User: The target is the Flavobacteriales UPF0301 protein GQN54_12550: MELNPLNYSIKKLNALPLEKGRLLIAEPFMQDPHFKRSIVFICEHNSDGTVGLVINKTVGLQINEVLEDFPPFDAEVFLGGPVQAQRLFFIHKKGDLIPKSILVQGDIYWSGEFSILKELIQKGLITPNDIRFFLGYSGWEPEQIIGELKEESWLISPSSSELLFGETDPDDLWAAVLKEKGDQFAMMANFPEDPSFN

The starting design is an 84-residue minibinder: MEEIIDEYSGGDEELREYFEFVLKEFKRNGMDVDDPEDRKVLIEIVQYVKYFYENGVKLSEEDIKFIVKRFIKNARKWRRRKKQ

Predicted complex (target, then binder):
Amino acid sequence: MELNPLNYSIKKLNALPLEKGRLLIAEPFMQDPHFKRSIVFICEHNSDGTVGLVINKTVGLQINEVLEDFPPFDAEVFLGGPVQAQRLFFIHKKGDLIPKSILVQGDIYWSGEFSILKELIQKGLITPNDIRFFLGYSGWEPEQIIGELKEESWLISPSSSELLFGETDPDDLWAAVLKEKGDQFAMMANFPEDPSFN
Amino acid sequence: MEEIIDEYSGGDEELREYFEFVLKEFKRNGMDVDDPEDRKVLIEIVQYVKYFYENGVKLSEEDIKFIVKRFIKNARKWRRRKKQ
């Protein structure tokens, strides 16, 4: 018996509504280079719109290569999205130590007082496994995200600290998470990217 | 365009028929095979169809129409954002 990988419905798979702390998983046919094969962690979702960070696309730079006045710290920088792409954002597990941190879900926070973050890193109170840094963010107007969900552009999934801060290679994360949404995605998740057309 | 179909079908007549149907639907959806940007989209579609075919998936005409329309819709959305 042969499985048809196109025999799926994103609407049926998206049983839960979008909310902060969830992931948007780019559908297999996404063409926008910012979001193709991307996983977006939703930091804010309210009547003013939606803010998220692409968690699986690296810039290829360490934080000390992006910021000159920053304590030595072994952390890669990710490309969070096209909005304010020259500005730094971060998610972390130290909301009890960093003032003005915004709770997203569980022990995961985003933003916070940067001067205090730097001080804590200088003191060794934050390790690279506690934080992720991003250039830019992804933003949707309220009607835009509603439309994209109706167009089945995104699968919605719970997040976890392991997905956000864990050991999975960013380049493998989209395929791994997509396969968990259903066996029908296995072939599309394994489709090799072809860099000769980029 | 015959070169793309010939190259990717590799002498497989059934696969060639799939690609000819892809091209037909591509043009029906207003795409221009002589435009370099549209041609990039066509090549991606052909690669996806070839991948499914080589892995034993029997794509119906409805399946192929779905793939073609989805790639075109997504490519047009990206082009609008790129020009802003």

Where do they meet?

Reply: Mainly along the binder's third and fourth helices. Helix 3 sets Y48, Y51 and F52 against a hydrophobic patch that includes target F29, M187 and F191. Helix 4 runs from target L6 toward the acidic target residues E27, D32, E148 and E151. All structures and outcomes here are computed, not measured.

User: Binder G56, in a loop, only grazes target E2. What does G56D do to binding?

Reply: Nothing notable; predicted binding holds steady. The aspartate finds no lasting partner, which probably explains why. The starting design remains the incumbent, the best so far and the basis for the next variant.

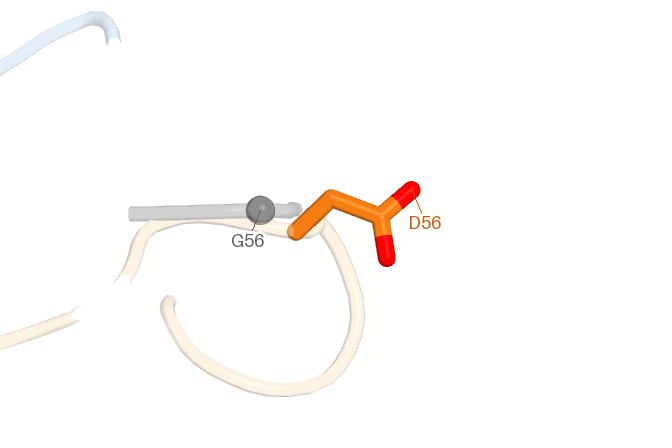
G56D, with the old side chain gray and the new one orange; target residues, blue in these close-ups, are too distant to appear here. In every panel, a dashed line is a polar contact in that particular model; only those that persist from model to model count as bonds in the text.

User: Binder F71, in helix 4, rests against target F29 and Q31. By your best estimate, does F71T strengthen, weaken or preserve binding?

Reply: Strengthens, by this estimate. Threonine keeps only target Q31, but binder I67 now reaches target F29, binder Y48 hydrogen-bonds to target Q31, and binder F52 trades target M187 for F191. A smaller side chain may let its neighbours settle better. F71T is carried forward.

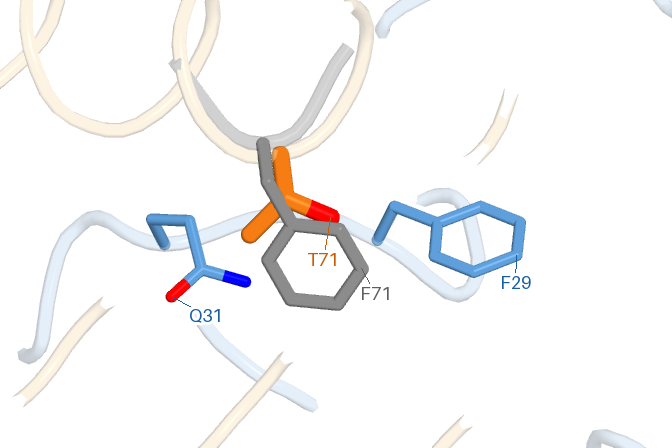
F71T with target F29 and Q31.

User: Binder D63, in helix 4, lies against target L6. Would D63F be a step backward?

Reply: Yes, predicted binding worsens. The variant cannot be placed reliably on the target, so contacts offer no explanation. A small polar residue may suit this spot better than a bulky ring. D63 stays.

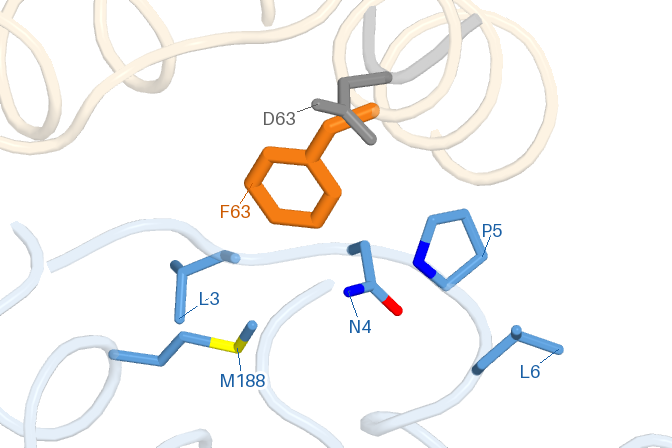
D63F with target L3, N4, P5, L6 and M188.

User: In helix 3, binder E44 forms a salt bridge with target K36, while binder Y48 touches target F29 and F191 and hydrogen-bonds to Q31. What do E44D and Y48V do together?

Reply: They weaken predicted binding and are dropped. Aspartate exchanges the salt bridge for a hydrogen bond to target Q31, and valine retains only target F191. Valine is probably too short to span the patch, though neither substitution is tried alone.

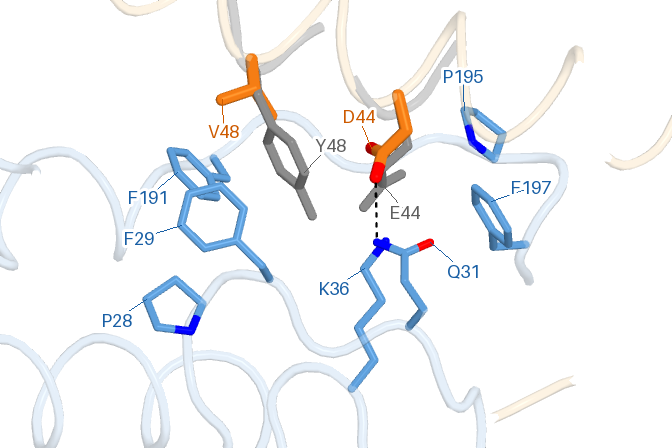
E44D and Y48V with target F29, Q31, K36 and F191.

User: Binder Y51, in helix 3, contacts target M187, N190, F191 and P192, and hydrogen-bonds to the M187 backbone. What is your estimate for Y51F: stronger, weaker or preserved binding?

Reply: Preserved, by this estimate. Phenylalanine loses the hydrogen bond but keeps the same packing, suggesting that the ring matters more than the hydroxyl. The incumbent keeps Y51.

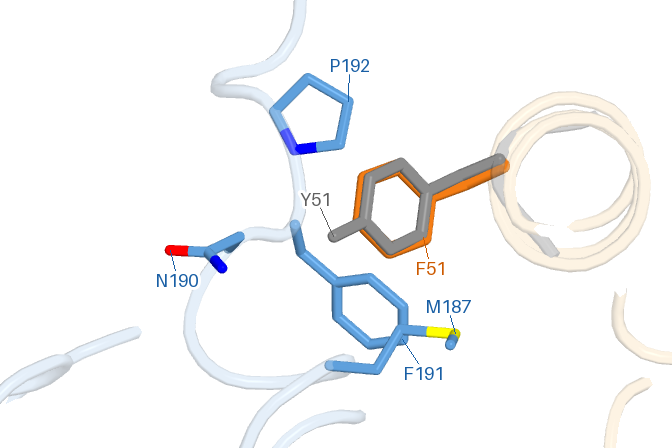
Y51F with target M187, N190, F191 and P192.

User: Also in helix 3, binder K40 has no stable target partner, while binder F52 nestles among target P5, L6, M188 and F191. Would K40L with F52L be a step backward?

Reply: Yes, modelled binding worsens, and neither is kept. Binder L40 remains unengaged, L52 reaches only target M187 and F191, and binder Y51 loses its hydrogen bond. Poorer seating on the hydrophobic patch may contribute, but the two effects cannot be separated.

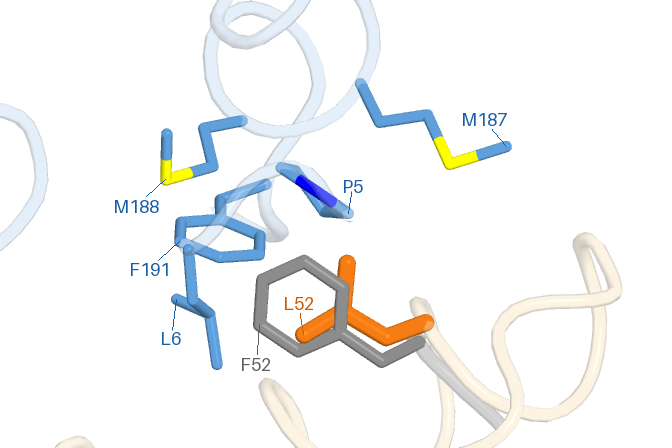
F52L with target P5, L6, M187, M188 and F191.

User: Binder F66, in helix 4, leans on target L6. What does F66L do to binding?

Reply: It greatly weakens predicted binding, and no dependable bound arrangement emerges. Leucine is also hydrophobic, so the ring's size or flat shape may be needed, either against the target or within the binder's own fold. F66 stays.

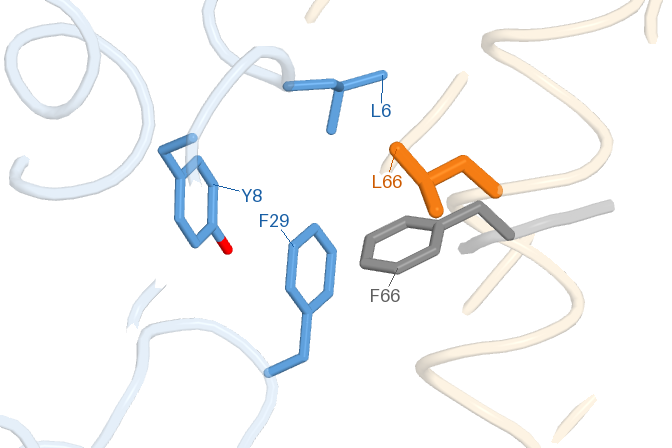
F66L with target L6, Y8 and F29.

User: Binder K40 still lacks a lasting contact. Do you estimate that K40M strengthens, weakens or preserves binding?

Reply: Preserves it, by this estimate. Methionine finds no steady partner either, so a flexible hydrophobic chain seems to add little here. The incumbent is unchanged.

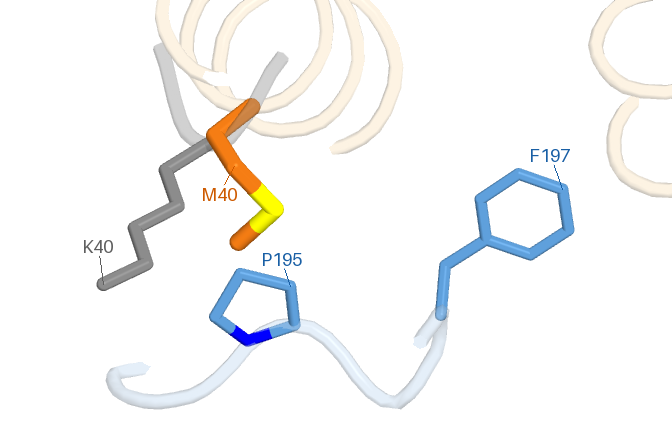
K40M with target P195 and F197.

User: Binder I43, a turn along helix 3 from K40, also has no persistent contact in the incumbent. Would K40H with I43K be a step backward?

Reply: No, a predicted step forward. Histidine settles against target F197, lysine just brushes target S196 and F197, and binder K73 gains contact with target E151. Ring-to-ring packing is a plausible reason, although I43K may contribute. Both are carried forward.

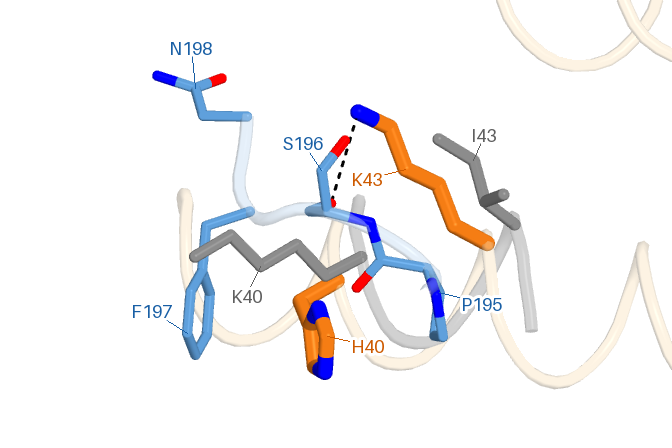
K40H and I43K with target P195, S196, F197 and N198.

User: Binder E44 pairs with target K36. In helix 4, binder K77 forms a salt bridge with target E151 and a hydrogen bond with S153. What do E44N and K77V do?

Reply: They strengthen predicted binding, and both join the incumbent. Asparagine hydrogen-bonds to target Q31, and valine lies against target E148 and E151. Binder F66 shifts from target F29 to Y8, and binder R70 gains a salt bridge with target E152. Exposed salt bridges often bring little net benefit because water competes for the charges, so the new fit may outweigh those lost. Neither substitution can be credited alone.

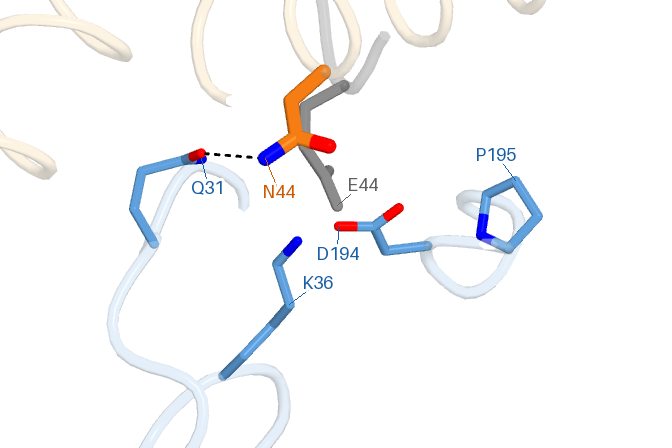
E44N with target Q31, K36, D194 and P195.

User: In helix 4, binder N74 hydrogen-bonds to target E27 and touches F29, M30 and Q31. Binder R81 forms salt bridges with target D32 and E148 and touches F35. What is your estimate for N74L with R81K?

Reply: Weaker binding, by this estimate, so both are dropped. Leucine contacts target E27, F29 and S153, but its side chain cannot hydrogen-bond. Lysine keeps both salt bridges without arginine's packing, and binder R70 loses some contacts too. Lost polarity at 74 or lost packing at 81 could be responsible.

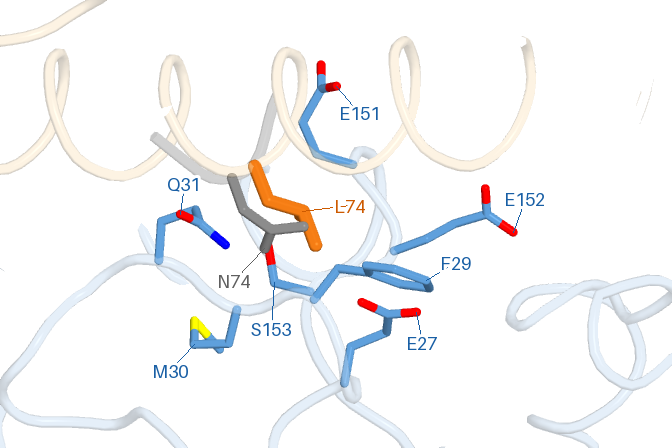
N74L with target E27, F29, M30, Q31 and S153.

User: Binder N74 therefore still has its hydrogen bond to target E27. Would N74Q be a step backward?

Reply: No, a step forward in predicted binding. Glutamine fits against target E27, F29, M30 and S153, and hydrogen-bonds to target S153 and the E151 backbone. Its extra methylene probably brings the amide within reach of these partners. N74Q is carried forward.

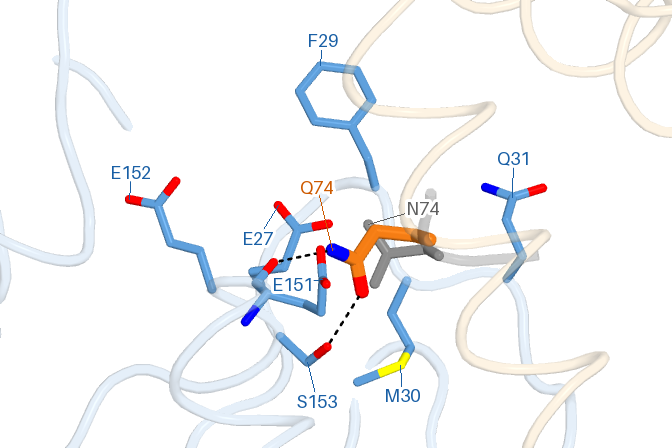
N74Q with target E27, F29, M30, E151 and S153.

User: In this incumbent, binder Y51 still hydrogen-bonds to the target M187 backbone and covers the surrounding patch. What does Y51F do now?

Reply: Nothing notable; computed binding holds steady. The ring keeps target M187, N190, F191 and P192, and the hydroxyl again appears dispensable. Y51 stays.

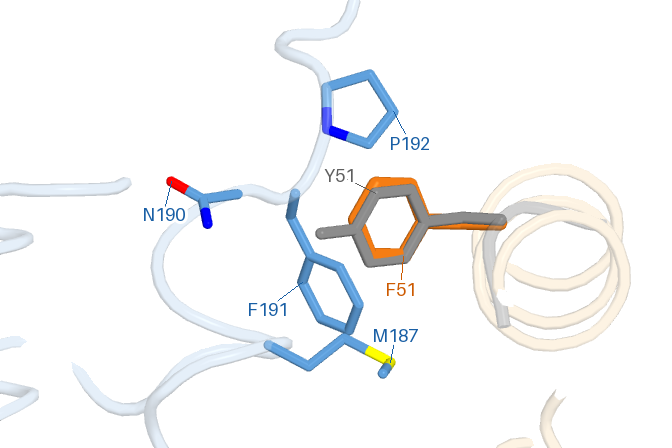
Y51F beside target M187, N190, F191 and P192.

User: Binder E25, in helix 2, makes no regular contact with the target. Does E25L strengthen, weaken or preserve binding, by your estimate?

Reply: Preserves it, by this estimate. Leucine is likewise away from the interface, which probably leaves it nothing to contribute. It is not adopted.

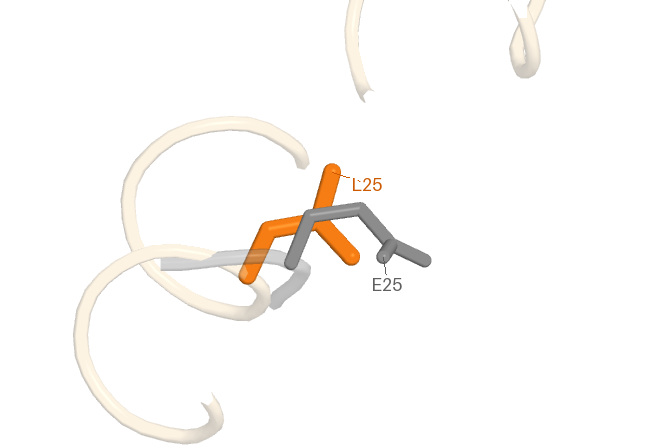
E25L, with no target residue near enough to draw.

User: Binder N44 hydrogen-bonds to target Q31, and binder F52 contacts target P5, L6, M187, M188 and F191. Would N44R with F52Y be a step backward?

Reply: No, the prediction is more like standing still. Arginine forms a salt bridge with target D194 and hydrogen-bonds to the target backbone at P192 and E193. Tyrosine keeps only target M187 and F191, as leucine does. Arginine's gains may offset that loss, or retaining a ring at 52 may be enough. Neither is kept.

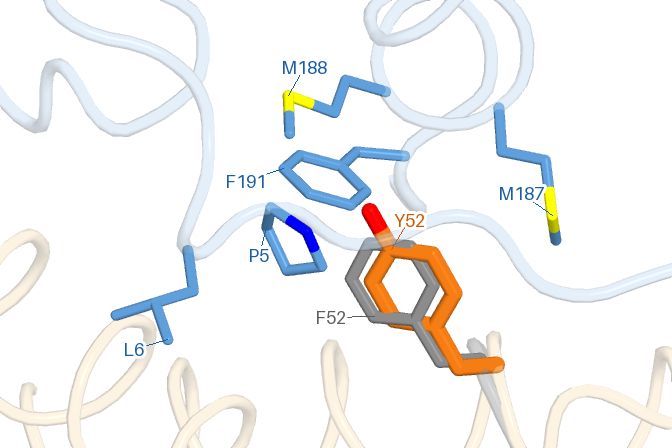
F52Y with target P5, L6, M187, M188 and F191.

User: Binder D38, in helix 3, has no lasting target partner. What does D38Q do to binding?

Reply: Predicted binding holds steady. Glutamine also stays clear of the target, so this charge seems unimportant to the interface. D38 remains.

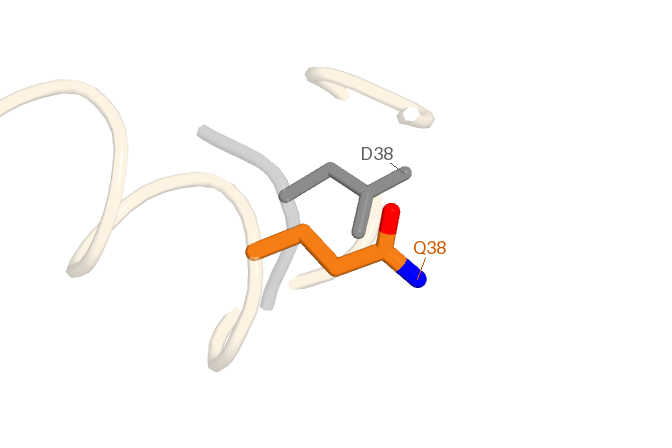
D38Q, with no target residue close enough to show.

User: Binder Q47, in helix 3, only skims target P192. Could you estimate whether Q47S strengthens, weakens or preserves binding?

Reply: It is expected to preserve it. Serine makes the same faint contact, suggesting a peripheral position. The incumbent stands.

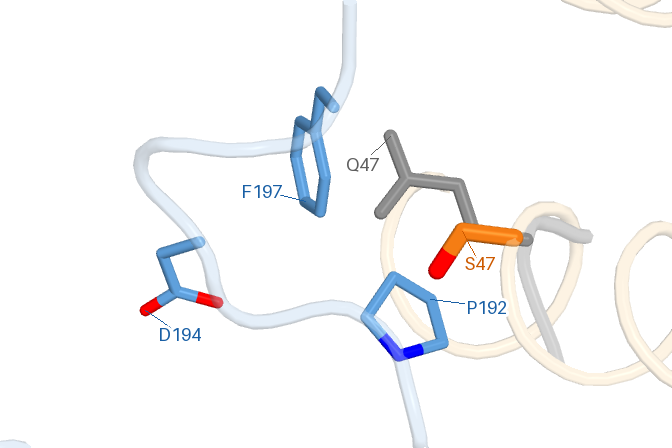
Q47S with target P192, D194 and F197.

User: Binder F66 sits against target L6 and Y8, and binder T71 against target Q31. Would F66M with T71W be a step backward?

Reply: Yes, predicted binding worsens sharply, and both are dropped. Methionine hardly reaches target L6. Tryptophan contacts target F29 and Q31, but binder N44 and Y48 lose their hydrogen bonds to that glutamine. New bonds from binder R70 to target Y8 do not compensate. Losing the ring at 66 and crowding 71 may both hurt, consistent with F66L and F71T, though their shares are unknown.

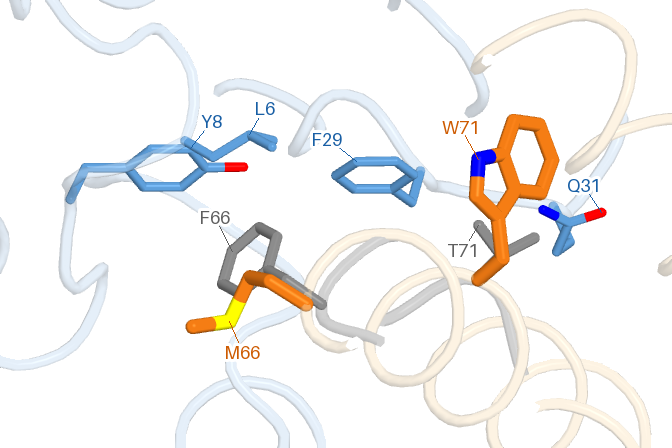
F66M and T71W with target L6, Y8, F29 and Q31.

User: Which design is best overall?

Reply: The one carrying K40H, I43K, E44N, F71T, N74Q and K77V. It is predicted to bind far better than the start, with a confidently modelled interface.

Its sequence is: MEEIIDEYSGGDEELREYFEFVLKEFKRNGMDVDDPEDRHVLKNIVQYVKYFYENGVKLSEEDIKFIVKRTIKQARVWRRRKKQ

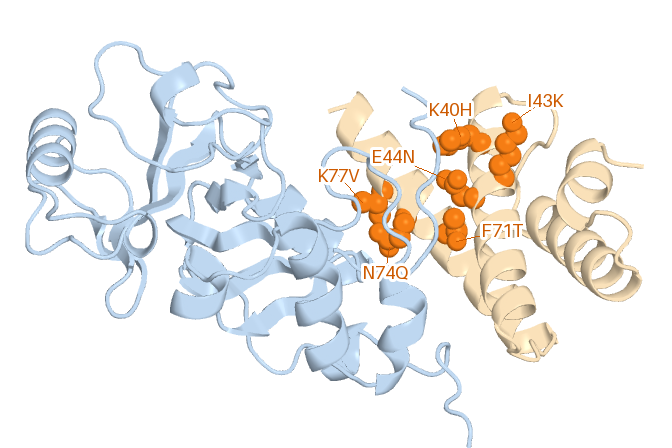
The whole final complex, with the target pale blue, the binder pale orange and side chains that differ from the start as orange spheres.

User: What does this target want from a binder?

Reply: The predictions favor aromatic rings on its hydrophobic surfaces: binder Y48 across target F29 and F191, tyrosine or phenylalanine at binder 51 beside target M187, binder F52 between target P5 and F191, and especially binder F66 against target L6 and Y8.

Around these, they favor a small residue such as threonine at binder 71 and glutamine at 74, reaching target E151 and S153. Binder R70 and R81 supply positive charge to the target's acidic residues. Binder H40 with K43, near target F197, and binder N44 with V77 are supported only as pairs.

They disfavor leucine at binder 66 and phenylalanine at 63 or 71. Paired substitutions also caution, less directly, against aliphatic residues at 48, 52 and 74, and against methionine at 66 with tryptophan at 71. The substitutions tried at binder 25, 38, 47 and 56 make little predicted difference.